Client: The site on sulfurtransferase complex subunit TusC combines alanine-rich helical surface, hydrophobic side chains, an exposed strand edge and scattered charges. How does a binder cover the nonpolar parts while satisfying the polar ones?

The target is: MRKKILLVSRHAPYGSSLAREAIDAALAAAIYDQDLSILFMDDGIFQLLKNQNAQEIQQKDIGSVLSALTYYDIEKIYLHKESLAQRQIALNELIIEDLYELNNTEVASLLNQQDQILSF

My starting 75-residue minibinder is: PSEATRELIRELLAASRANKFDPDAFRRAVEAIADRYGARVAVDVLDNPDFRMVEVSVSDKDGNPIPTLHVPPKN

A model of the two together, with the target as the first chain:
Amino acid sequence: MRKKILLVSRHAPYGSSLAREAIDAALAAAIYDQDLSILFMDDGIFQLLKNQNAQEIQQKDIGSVLSALTYYDIEKIYLHKESLAQRQIALNELIIEDLYELNNTEVASLLNQQDQILSF
Amino acid sequence: PSEATRELIRELLAASRANKFDPDAFRRAVEAIADRYGARVAVDVLDNPDFRMVEVSVSDKDGNPIPTLHVPPKN
Repeated sequence: MRKKILLVSRHAPYGSSLAREAIDAALAAAIYDQDLSILFMDDGIFQLLKNQNAQEIQQKDIGSVLSALTYYDIEKIYLHKESLAQRQIALNELIIEDLYELNNTEVASLLNQQDQILSF
Repeated sequence: PSEATRELIRELLAASRANKFDPDAFRRAVEAIADRYGARVAVDVLDNPDFRMVEVSVSDKDGNPIPTLHVPPKN
């Protein structure tokens, strides 16, 4: 049985190419061919916005996140509902349509089911 | 990433597996690993009514972020 591994993105990345390189190194080193999921929460949800007149840094970070999701074929994409509400962001503002919105109780369950949790 | 950074990540992942349900042991292991590599460690506690999680963040000596591991406290 494959191990369950959750990636958690909580921060608006600075120096976006370095963040992607760190993610790539961690996944390549530890978790090839595992059951991968990703959870966006807190400021991490800004990485998913469609219509950013974002500073160059944010545009670069969006590219890094999408590239990582595509490269690792991550299909289980979770989003913290309270983080969206606190930032007044609607689901239709996000670049990903196939994701699962989780309340606090569901996030707690998700975290407890994982064999390993990585953040970035 | 450099080979030193890759080795650091491998050690952090091993520490996470070894200390999955013991946040204090995990923190001590991460601090020891980071000291050997000249990396910086920061600890942040995420707390809400339904879950608690301890995030241990590591940056290399140049301030570049390294993926960190969360260990939910067993409660």

Consultant: Compare each design with the template, meaning the best so far, initially your starting sequence. All structures and binding changes here are computed, not measured in a lab.

Client: Does D44E, in strand 1, make a better or worse binder?

Consultant: Neither; predicted binding stays comparable. Both aspartate and glutamate form a salt bridge with target Arg10, so the pairing seems to tolerate extra length.

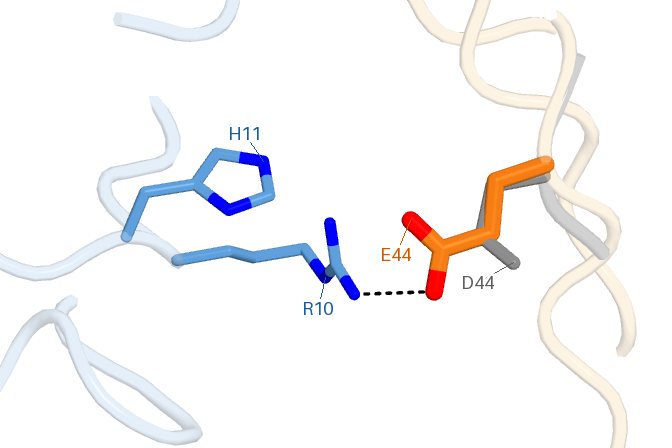
D44E beside target Arg10 and His11, with the old side chain gray, the new one orange and target residues blue. In every panel, a dashed line is a polar contact in that particular model; the text counts only contacts that most of the models share.

Client: Does the design with R6V and S16L in helix 1, plus D50S in a loop, outperform the template?

Consultant: No, it is predicted to underperform. In the template, Arg6 has no steady contact, Ser16 grazes target Gln116, and Asp50 rests against target Asn104. The design has no reliable bound arrangement, so the cause is unclear.

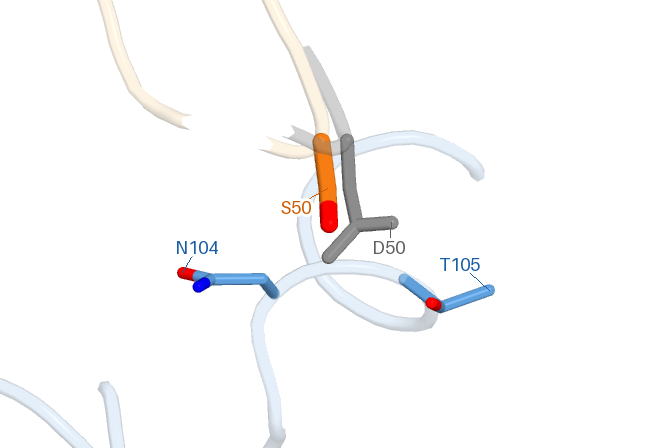
D50S with target Asn104 and Thr105.

Client: Do L13N in helix 1, with P67W and H70Y in strand 3, weaken or strengthen binding?

Consultant: They weaken predicted binding, and the binder's placement becomes uncertain. The template's Leu13 contacts target Ala30, Gln116 and Leu118, its Pro67 covers target Ala22 and Ala26, and its His70 lies against target Ile117 and Ser119. Lost hydrophobic packing or added bulk could be responsible.

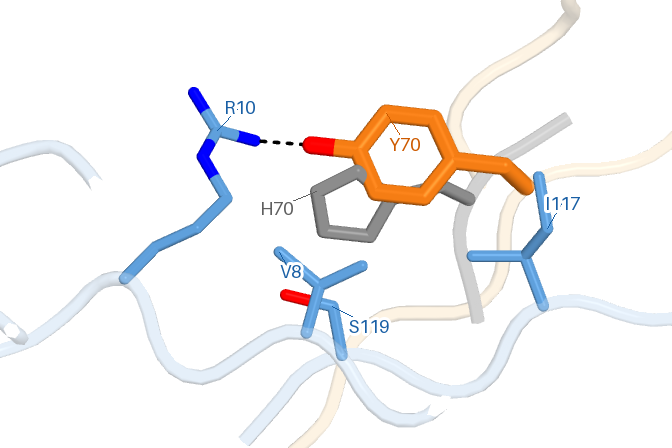
H70Y with target Val8, Arg10, Ile117 and Ser119.

Client: Imagine only the loop replacement K20Y. How would affinity compare?

Consultant: Predicted affinity is lower than the template's. Binder Lys20 hydrogen-bonds to the backbone of target Gln114. A stiff aromatic ring may be unable to mimic that flexible amine, though no dependable pose shows what tyrosine does.

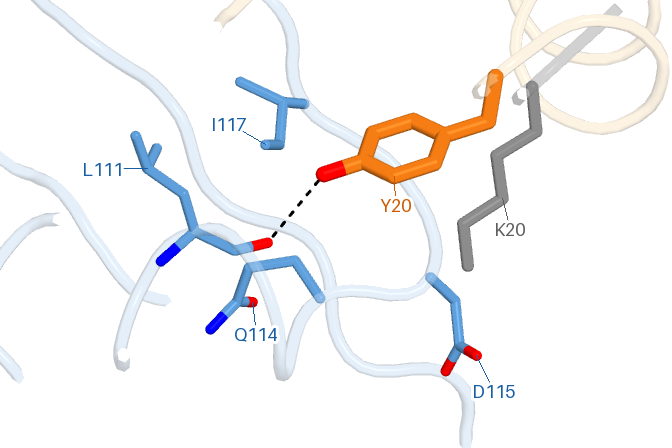
K20Y with target Gln114 and Asp115.

Client: Does P67K render the binder less effective?

Consultant: Yes, less effective in the prediction, with no trustworthy placement. Proline sits against target Ala22 and Ala26, a nonpolar patch that probably offers little to a charged lysine.

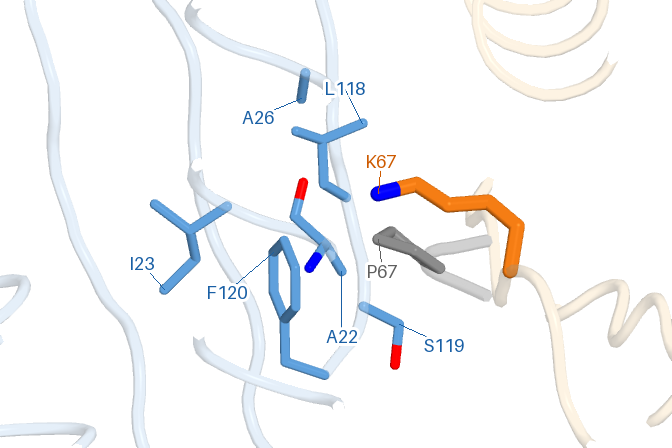
P67K with target Ala22, Ala26 and Leu118.

Client: Is the binder better or worse with R17K, in helix 1?

Consultant: Neither; it is modelled as comparable. Arginine only brushes target Gln116, while lysine approaches the like charge of target Lys3, apparently at little cost. Binder Glu55 also gains packing against target Ser119.

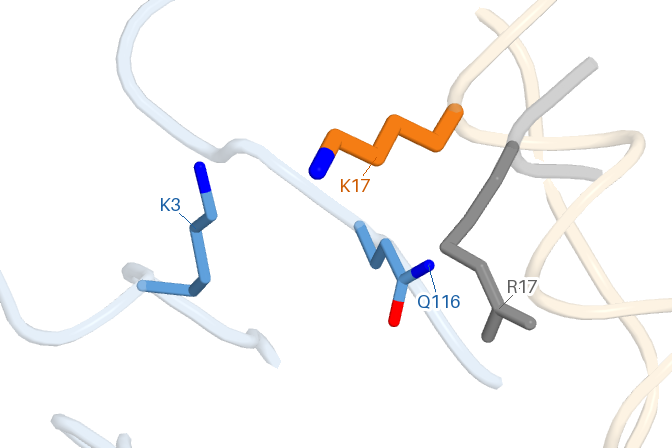
R17K with target Lys3 and Gln116.

Client: Does combining L13Y, E55R in strand 2 and L69V in strand 3 outperform the template?

Consultant: No, it is expected to underperform, and its contacts are unresolved. Binder Glu55 pairs with target Arg10 and hydrogen-bonds to target Ser119, so reversing its charge could cause repulsion. But binder Leu13 and Leu69 both touch target Leu118, so altered packing could matter too.

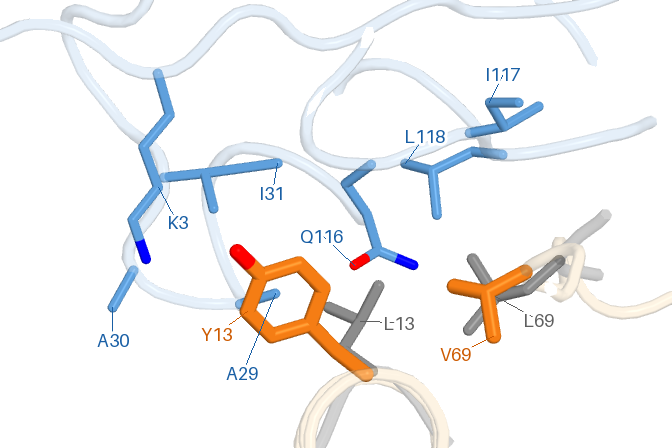
L13Y and L69V with target Ala30, Gln116 and Leu118.

Client: Do R10H in the binder's helix 1, K20I, and F51P in strand 2 weaken or strengthen binding?

Consultant: They weaken computed binding, leaving no convincing pose. Binder Arg10 only skims target Ala29, but binder Phe51 nestles among target Met41, Asn104, Val107, Ala108 and Leu111. Proline removes that aromatic ring and may distort the strand, while isoleucine lacks lysine's hydrogen-bonding amine. Their effects cannot be separated.

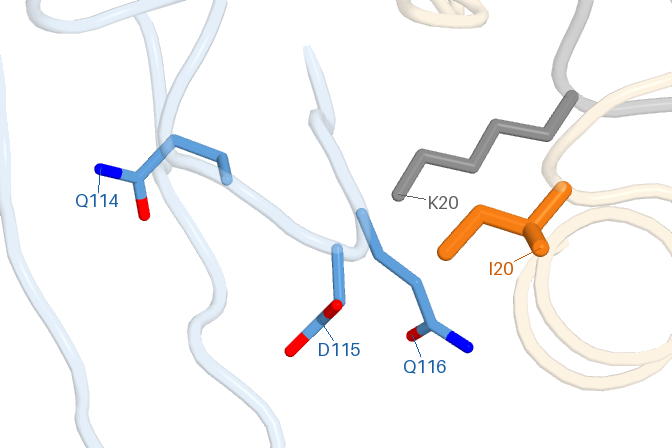
K20I with target Gln114, Asp115 and Gln116.

Client: Suppose the only difference is S16T. How does affinity compare?

Consultant: Predicted affinity is roughly unchanged. Threonine packs against target Gln116, which serine hardly reaches, but that alone seems insufficient. The starting sequence remains the template.

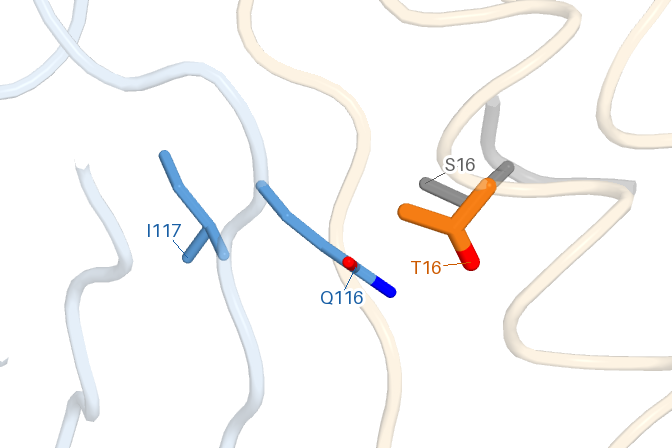
S16T with target Gln116 and Ile117.

Client: Do L13Y, D44N and the strand 2 replacement M53Q make the binder less effective?

Consultant: Yes, it is predicted to be less effective. Asparagine removes a charge paired with target Arg10, glutamine puts a polar group where methionine meets target Leu111, and tyrosine may crowd the space near target Ala30. Without a reliable pose, each is only a possible cause.

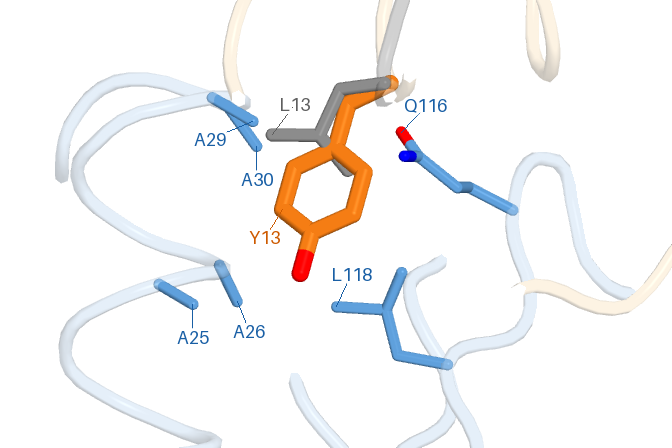
L13Y with target Ala30, Gln116 and Leu118.

Client: Does S16Q give a better or worse binder?

Consultant: A better one, by prediction. Where serine makes only a glancing contact, glutamine packs against target Gln116 and hydrogen-bonds to the backbone of target Ile117. Threonine adds packing without benefit, so reaching that backbone probably makes the difference. S16Q joins the template.

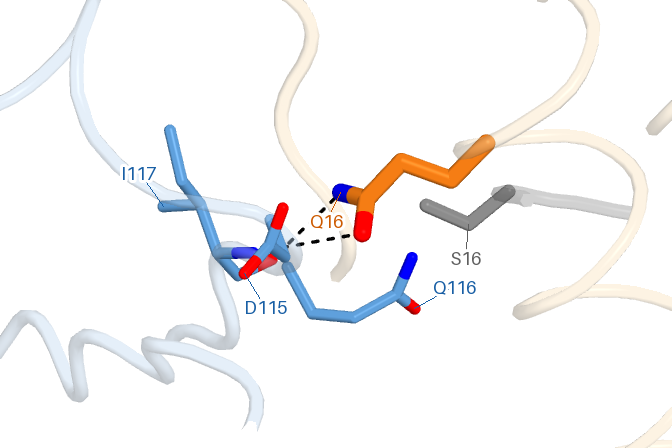
S16Q with target Asp115, Gln116 and Ile117.

Client: Does the H70A design outperform this template?

Consultant: Yes, by a large predicted margin. Alanine keeps the backbone hydrogen bond and packing with target Ile117, while giving up histidine's contacts with target Ser119. Binder Lys20 trades its bond to target Gln114 for packing and a salt bridge with target Asp115, and binder Leu46 gains contact with target Met41. The smaller side chain may let the whole binder settle more favorably. H70A is carried forward.

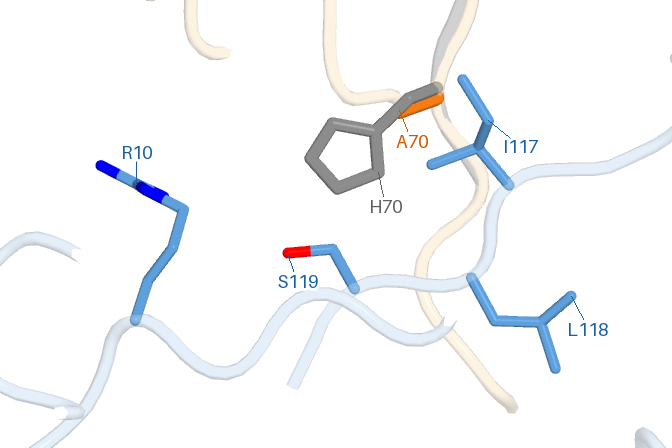
H70A with target Arg10, Ile117 and Ser119.

Client: Do D44H, L46I and N48M, all in strand 1, weaken or strengthen binding?

Consultant: They weaken modelled binding. Histidine loses the salt bridge to target Arg10; isoleucine still touches that arginine but loses target Met41. Methionine swaps a faint contact with target Asn104 for faint ones with target Met41, Asp42 and His80. Elsewhere, binder Arg17 gains target Lys3, and binder Met53 loses target Val8. The lost charge pair and packing plausibly outweigh the gains.

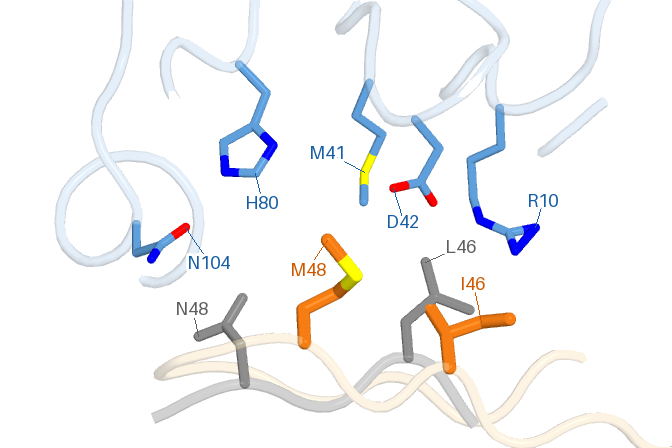
L46I and N48M with target Arg10, Met41, Asp42 and His80.

Client: Imagine the template with N48R, D50G and P67V. How would affinity compare?

Consultant: Predicted affinity is higher, so all three enter the template. Arginine forms a salt bridge with target Asp42, despite lying near target Arg10. Glycine gives up most of aspartate's contact with target Asn104, which now hydrogen-bonds with the backbone of binder Pro49. Valine loses proline's packing against target Ala22 and Leu118.

Binder Pro65 also shifts from target Glu21 to Leu18, binder Arg17 meets target Lys3, and binder Glu55 loses packing with target Arg10 while keeping their salt bridge. The new polar bonds may explain the gain, but no replacement can be credited alone.

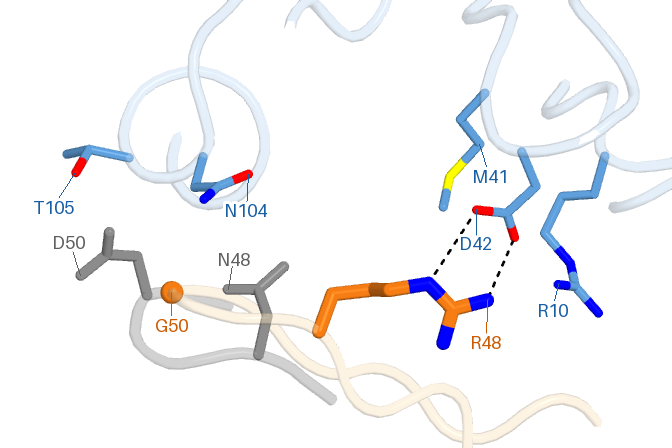
N48R and D50G with target Arg10, Asp42 and Asn104.

Client: Do L13A, the loop replacement F21I, and D44N render the binder less effective?

Consultant: Yes, far less effective in the prediction. Alanine keeps the backbone hydrogen bond to target Gln116 but loses leucine's packing there and at target Ala30. Isoleucine loses phenylalanine's contact with target Asn112, asparagine only grazes target Arg10 in place of a salt bridge, and binder Leu46 leaves target Met41. Losing several supports together probably explains the size of the drop.

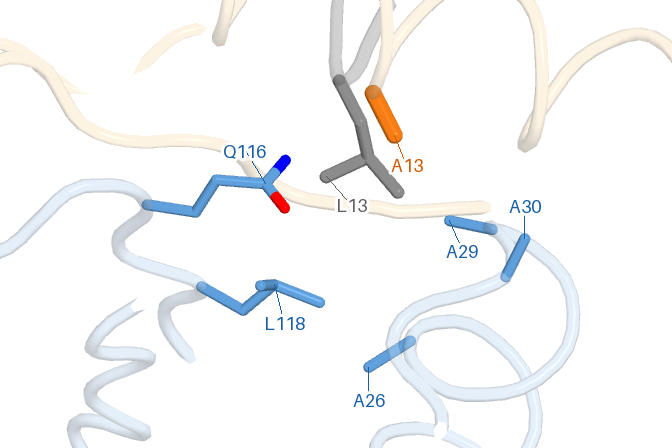
L13A with target Ala30, Gln116 and Leu118.

Client: Does F21G alone make a better or worse binder?

Consultant: A worse one, as modelled. Contact with target Asn112 disappears. So do the hydrogen bonds from binder Gln16 and Arg17 to target Ile117 and Gln116, respectively, and binder Leu46's packing against target Met41. Phenylalanine may steady the neighboring interface in a way flexible glycine cannot.

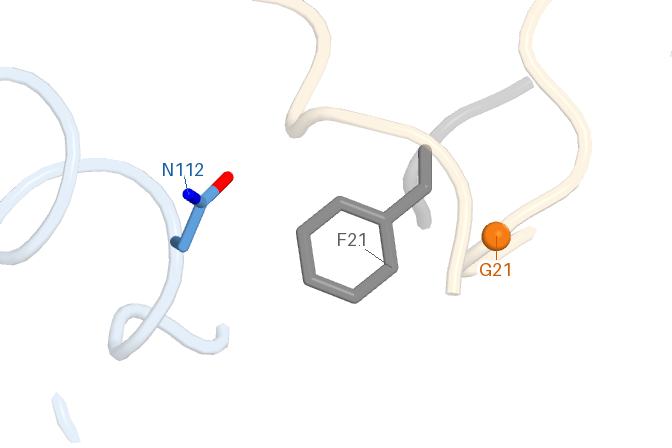
F21G with target Asn112.

Client: Which design is best overall?

Consultant: The one carrying S16Q, N48R, D50G, P67V and H70A. It is predicted to bind far better than the start, with a confidently modelled interface.

Its sequence is: PSEATRELIRELLAAQRANKFDPDAFRRAVEAIADRYGARVAVDVLDRPGFRMVEVSVSDKDGNPIVTLAVPPKN

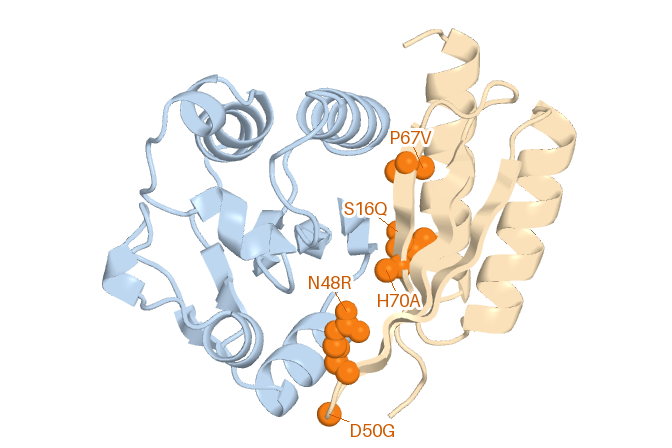
The final complex, with the target pale blue, the binder pale orange and side chains that differ from the start as orange spheres.

Client: What does this target want from a binder?

Consultant: The predictions favor backbone pairing from binder positions 68 and 70 to target Ser119 and Ile117, with small alanine preferred to histidine at 70. At binder position 16, they favor a polar side chain long enough to reach the same strand's backbone, as glutamine does.

Around that pairing, they favor hydrophobic cover: binder Leu13 against target Ala30, binder Leu46 against target Met41, binder Phe51 and Met53 around target Leu111, and binder Phe21 beside target Asn112. Charges are best matched, with acids at binder positions 44 and 55 for target Arg10, lysine at 20 for target Asp115, and possibly arginine at 48 for target Asp42.

In the binder, they disfavor tyrosine at 20, glycine at 21 and lysine at 67. Designs that replace Leu13 or Phe51, or remove either acidic charge, also have weaker predicted binding, though that evidence comes only from combined replacements.